Shaping a helical minibinder against a Novosphingobium ferredoxin

Phe48 presented a broad aromatic ring from a loop of the target, the ferredoxin subunit of a non-heme iron oxygenase from an unclassified Novosphingobium. The site continued across Leu65 and Pro64 to a short helix carrying Thr52 and Asn53, with Phe55 and Glu62 on strands and Arg17 on another loop.

Target sequence: MKGWQRIAETSAVSDGRPFSGTIGGIKIGVFEVNGEYFAIDNVCTHAFALLTNGFQEGCLVECPLHAGFFDVKTGKAQGGIVDKDVRVYPVKVEGGWIFVDVARQA

The starting binder had 75 residues and met this surface with two helices, the first lying against target Phe55, Pro64 and Leu65, and the second running from Phe48 past Asn53 to Arg17.

Starting sequence: DPEIAALRARRRQLVRETIEELLPQFERRVAEAGGPSEEAYARLEAEHYDTLDARLAAIQEENDRKVDEVEARNQ

All structures and binding effects described here were computed, and none was measured. Each mutant was built on and compared with the baseline, the best design up to that point. Replaced residues are always the binder's, and the partners they touch are the target's.

V15D altered a valine on the first helix that rested against Phe55. Computed binding fell sharply, and no reliable pose emerged. A carboxylate pressed against an aromatic face would probably shed its water without finding a polar partner in return.

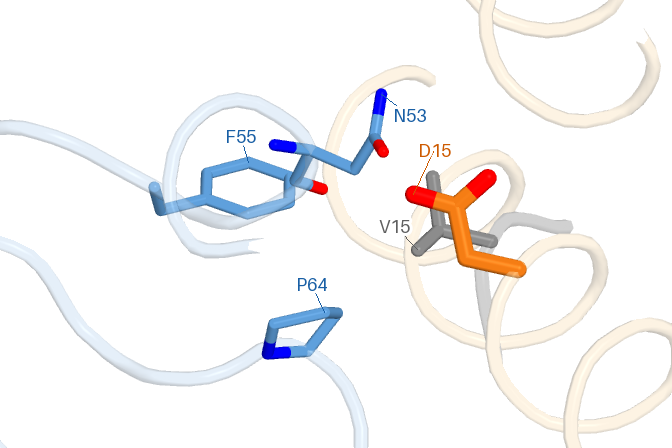
V15D beside target Asn53, Phe55 and Pro64, with the old side chain gray, the new one orange and target residues blue. Each close-up shows one of several predicted models, with close polar atoms joined by dashes; the text follows the consensus of the predictions, so the two can differ.

L23F/L56K changed two leucines, Leu23 against Phe48 and Leu56, on the second helix, against Asn53. This mutant was predicted to bind far more weakly and could not be placed with confidence. Added bulk at 23 or a partly buried charge at 56 could have been responsible.

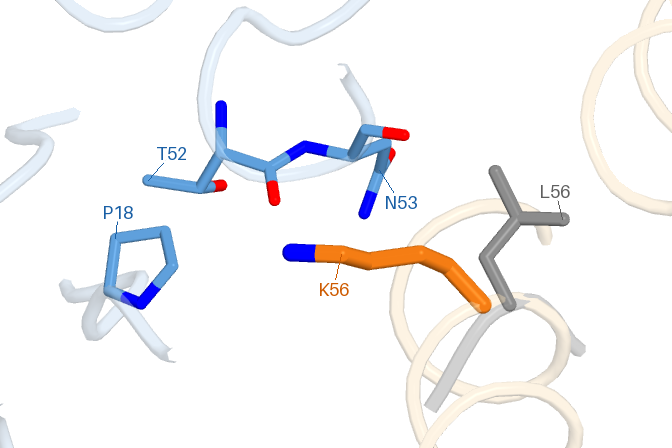
L56K, overlaid on the earlier design's pose, with target Pro18, Thr52 and Asn53.

F26Y added a hydroxyl to a ring that contacted Phe48. Computed binding was essentially unchanged, and the starting design remained the baseline. Tyrosine kept the contact, and its hydroxyl apparently found nothing further to offer.

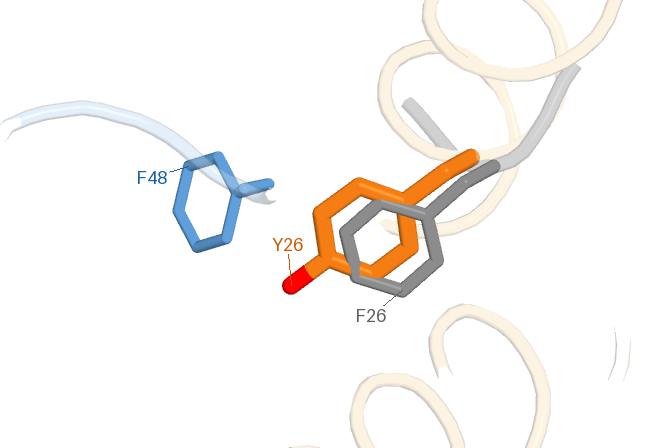
F26Y next to target Phe48.

V15I lengthened the valine on Phe55 by one carbon. The replacement was predicted to destabilize the complex severely, leaving no dependable pose. Since the hydrophobic character was preserved, the result suggested a position sensitive to shape as well as polarity.

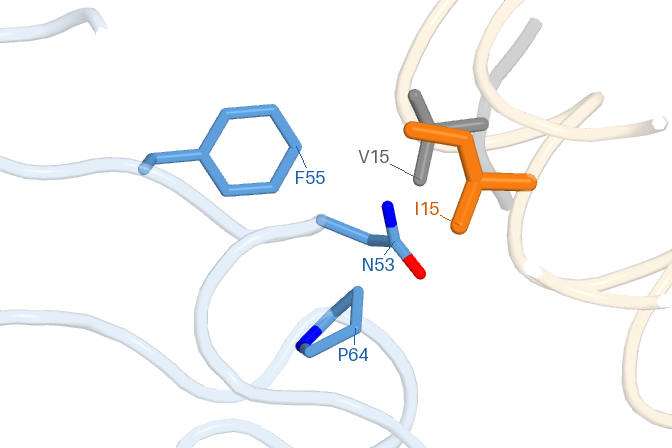
V15I with target Asn53, Phe55 and Pro64.

L23M exchanged the branched leucine on Phe48 for a straight, flexible side chain. The mutant was predicted to bind about as tightly as the baseline and was not retained. Methionine still lay against the ring, presumably supplying an equivalent nonpolar surface.

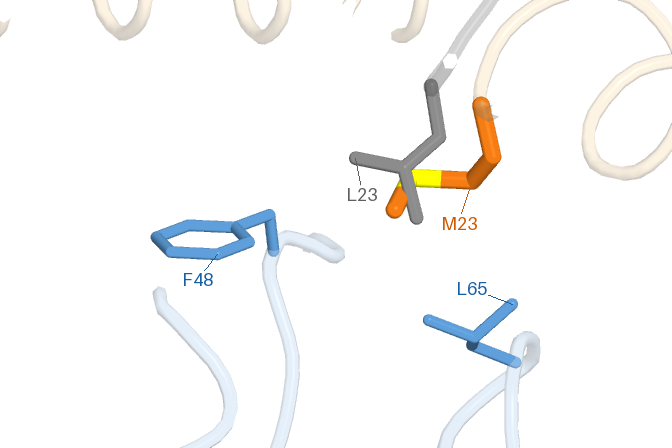
L23M with target Phe48 and Leu65.

D64W replaced an aspartate on the second helix that both leaned on Arg17 and formed a salt bridge with it. Computed binding went up, and this mutant became the baseline. Trp64 kept the contact without the charge pair, while binder Gln60 gained a hydrogen bond to target Asn53. An indole can cover an arginine's aliphatic stem and attract its cation, which may have been worth more than an exposed salt bridge, particularly as binder Asp68 still supplied one.

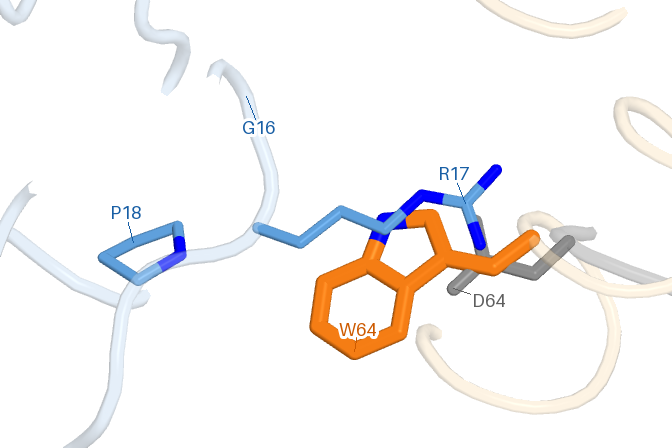
D64W with target Gly16, Arg17 and Pro18.

Y41M/E45H altered two second-helix residues near Phe48: Tyr41 only grazed the ring, whereas Glu45 lay against it. The pair was predicted to destabilize the complex. Both new side chains contacted Phe48, but binder Leu23 lost touch with it, and hydrogen bonds from binder His48 to its backbone and from binder Asp53 to target Ser20 disappeared. The new packing seemed to come at the expense of the old.

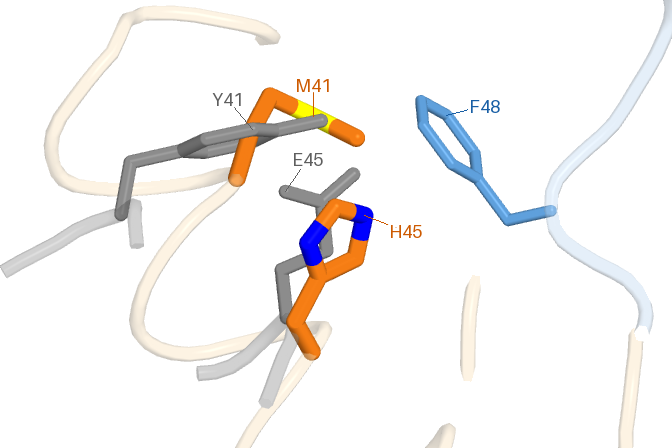
E45H and Y41M around target Phe48.

E45F/Q60E replaced the glutamate on Phe48 and the glutamine hydrogen-bonded to Asn53. Computed binding went down. Phe45 reached both Val43 and Phe48, and Glu60 kept the hydrogen bond, yet binder Val15 came away from target Phe55. That distant loss may have outweighed the local gain, though neither replacement could be singled out.

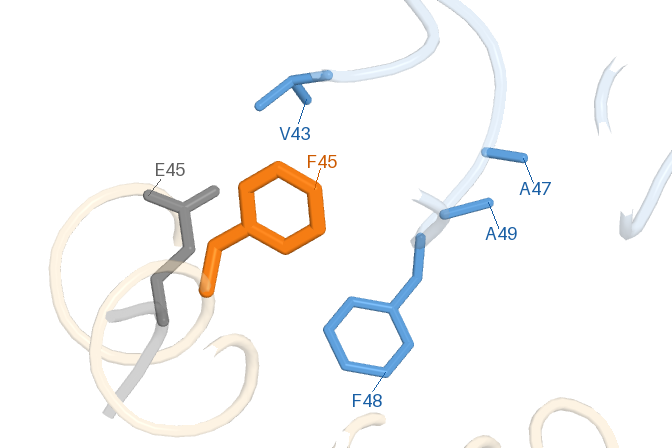
E45F with target Val43, Ala47, Phe48 and Ala49.

V15F/I19V enlarged the valine on Phe55 and shortened the isoleucine spanning Pro64 and Leu65. Much weaker binding was predicted. Phe15 met Asn53 instead of Phe55, Val19 reached only Leu65, and binder Arg11 lost its hydrogen bond to the Asn53 backbone. The large ring probably did not fit where valine had sat.

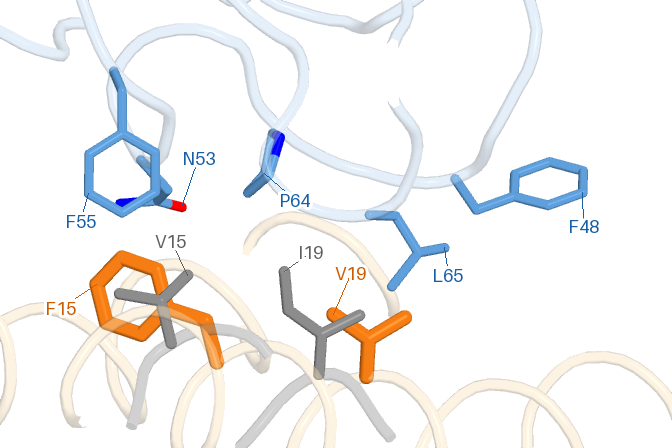
V15F and I19V with target Phe48, Asn53, Phe55, Pro64 and Leu65.

I19D/W64N put small polar residues in place of the isoleucine on Pro64 and Leu65 and the tryptophan on Arg17. The mutant was predicted to bind more weakly. Asp19 touched Leu65 but not Pro64, Asn64 stayed beside Arg17, and binder Gln60 no longer bonded to Asn53. A charge beside leucine and the loss of the broad indole were both plausible costs.

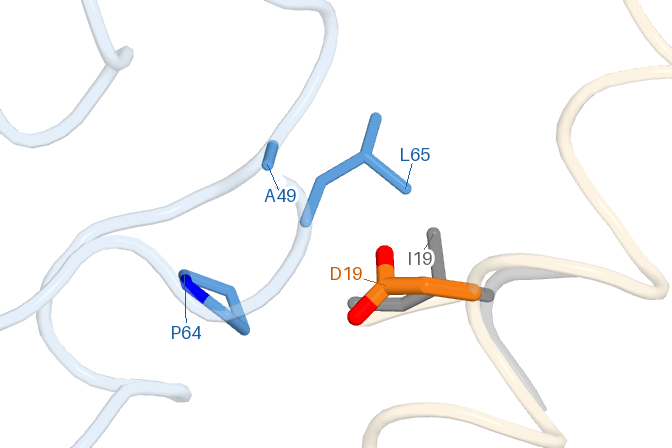
I19D with target Ala49, Pro64 and Leu65.

L23Y/D53L changed the leucine on Phe48 and an aspartate that hydrogen-bonded to Ser20 and paired with Lys27. Computed binding declined. Tyr23 bonded to the Phe48 backbone and touched Leu65, while Leu53 settled on Leu50. However, binder His48 lost its own bond to that backbone, and binder Tyr49 left Val43 and Leu50, so the newcomers appeared to displace existing contacts.

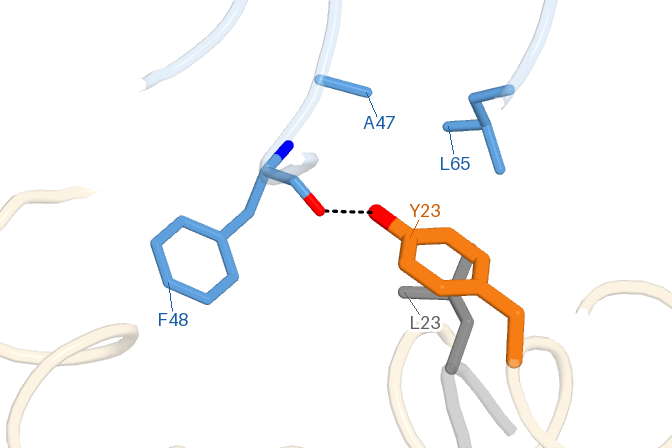
L23Y with target Ala47, Phe48 and Leu65.

R12K/L56V replaced an arginine that lay on Phe55 and formed a salt bridge with Glu62, along with the leucine on Asn53. No appreciable change in binding was predicted, and the baseline stood. Lys12 and Val56 preserved the packing, but the salt bridge vanished, as did hydrogen bonds from binder Arg11 and Gln60 to Asn53. A new contact between binder Asp53 and target Leu50 may have compensated, although the contacts did not fully explain this tolerance.

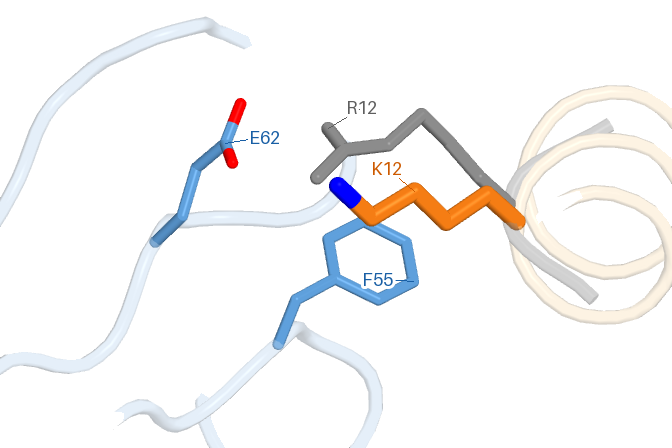
R12K with target Phe55 and Glu62.

L23E/Q60K introduced charges at the leucine on Phe48 and the glutamine bonded to Asn53. The mutant was predicted to bind more tightly and became the baseline, with Trp64 carried along. Lys60 kept the Asn53 bond and added one to the Thr52 backbone, while Glu23 made no lasting contact. Binder Asp53 gained Leu50 and a backbone hydrogen bond to target Asn53, and binder Leu56 reached Pro64. In exchange, binder Phe26 and His48 lost their contacts with Phe48, and Ile19 left Pro64. A firmer hold on the target's short helix was the likely benefit, but the two replacements were never tested separately.

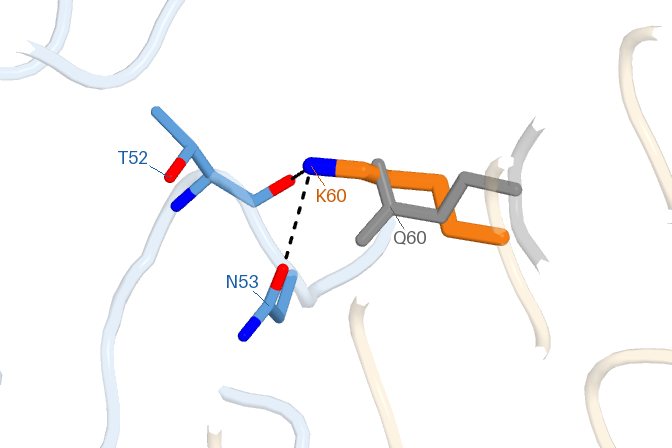
Q60K with target Thr52 and Asn53.

R11Y/L56Y replaced an arginine that lay on Phe55 and bonded to the backbones of Asn53 and Gly54, together with the leucine on Asn53 and Pro64. A large destabilization was predicted. Tyr11 kept Phe55 and the Asn53 bond but missed Gly54, and Tyr56 touched only Asn53. The binder shifted, separating its Val15 from Phe55 and its Lys60 from Thr52. Two rigid rings were probably too much to accommodate around Asn53.

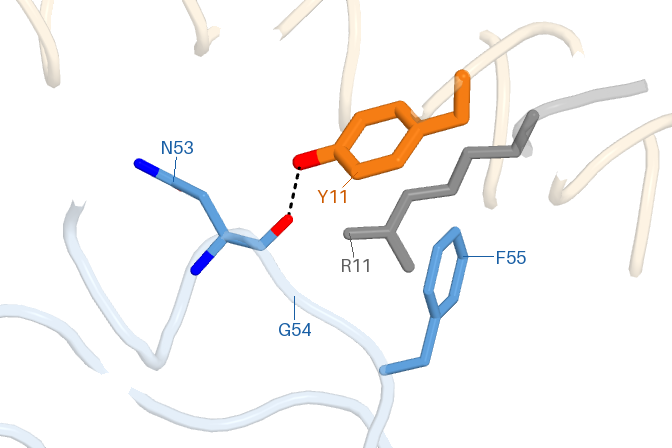
R11Y with target Asn53, Gly54 and Phe55.

L56E/A57S made polar both the leucine on Asn53 and Pro64 and an alanine that skimmed Asn53. Computed binding dropped. Glu56 hydrogen-bonded to Asn53 but left Pro64, and Ser57 had no persistent partner. The pose moved, costing binder Val15 its contact with Phe55 and binder Glu45 its contact with Phe48. The added hydrogen bond apparently could not make up for the lost packing.

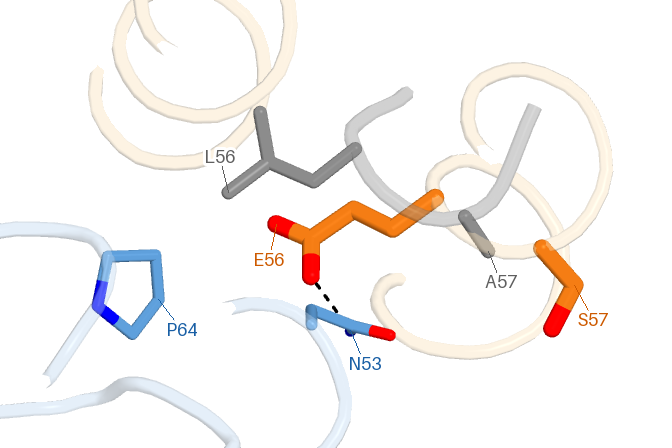
L56E and A57S with target Asn53 and Pro64.

R12Q/L52T neutralized the arginine on Phe55 and Glu62 and shortened a leucine that only brushed Leu65. The complex was predicted to be less stable. Gln12 retained Phe55 without the salt bridge, Thr52 of the binder stayed peripheral, and binder Arg8 paired with target Glu57. Given the earlier tolerance of lysine, positive charge at 12 may have mattered more than the bridge itself, although L52T could also have contributed.

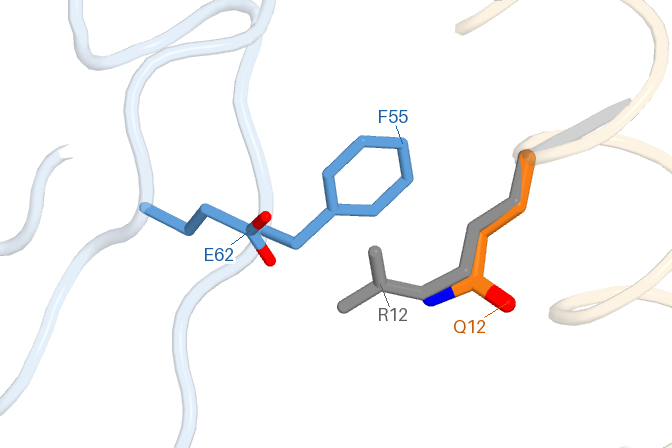
R12Q with target Phe55 and Glu62.

V15I/L52K again extended the valine on Phe55, now alongside a replacement of the leucine at the edge of Leu65. This mutant was predicted to bind more weakly. Here Ile15 did pack against Phe55, and Lys52 merely grazed Phe48 and Leu65, while binder Glu45 lost Phe48. Isoleucine could thus be seated in this background, and the contacts did not reveal which replacement imposed the cost.

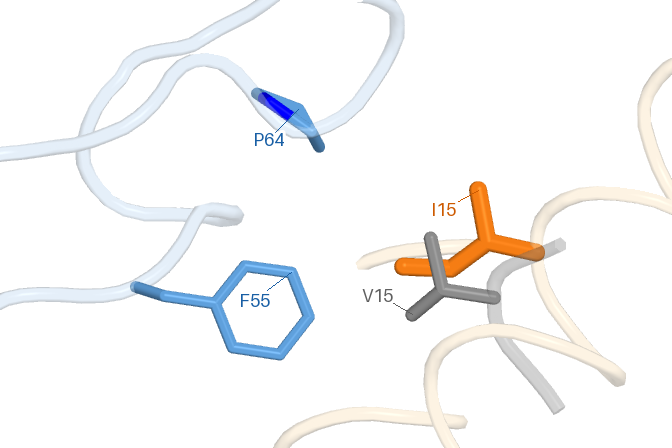
V15I with target Phe55 and Pro64.

R11H/E45G replaced the arginine that engaged Asn53, Gly54 and Phe55 and removed the glutamate side chain from Phe48. Computed binding went down. His11 still touched Phe55 but made neither backbone hydrogen bond, probably for lack of reach. Gly45 offered no stable contact and may also have loosened its helix.

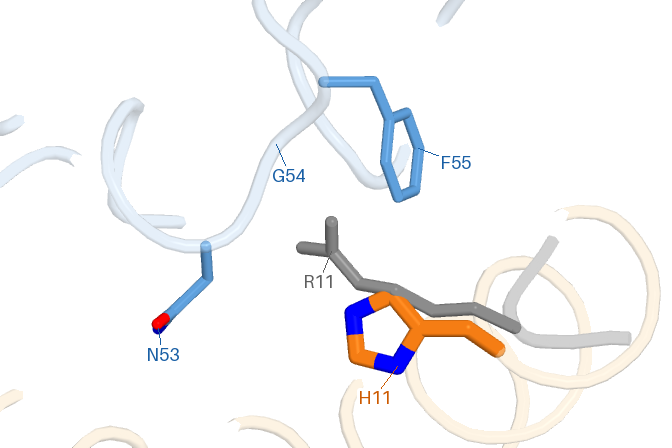
R11H with target Asn53, Gly54 and Phe55.

The best design overall was therefore L23E/Q60K/D64W, which was predicted to bind far more tightly than the starting design, through a confidently modelled interface.

Final sequence: DPEIAALRARRRQLVRETIEELEPQFERRVAEAGGPSEEAYARLEAEHYDTLDARLAAIKEENWRKVDEVEARNQ

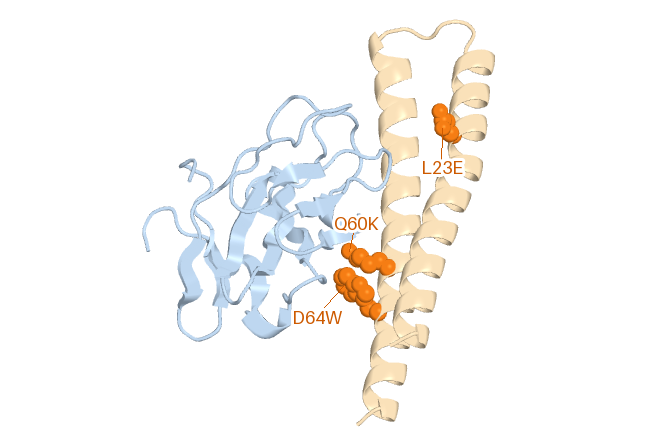
The whole final complex, with the target pale blue, the binder pale orange and side chains that differ from the start as orange spheres.

The predictions favored a binder anchored around target Thr52 through Phe55. On the first helix, this meant a long hydrogen-bond donor, Arg11, for the Asn53 and Gly54 backbones, a positive residue at 12 near Glu62, compact Val15 on Phe55, and hydrophobic Ile19 on Leu65. On the second, it meant aliphatic Leu56 against Asn53 and Pro64, Lys60 bonding to Thr52 and Asn53, and Asp53 beside target Leu50. Target Arg17 was best served by a broad aromatic, Trp64, which also bonded to it through the backbone, together with acidic Asp68. Binder Glu45 and Tyr49 sufficed to cover Phe48, and position 23 did not need to touch it.

The predictions argued most clearly against charge or extra bulk at binder position 15. With less certainty, because the replacements came in pairs, they also disfavored rings at 11, 23 and 45, small side chains at 19, loss of the charge at 12, and charged or aromatic residues at 56.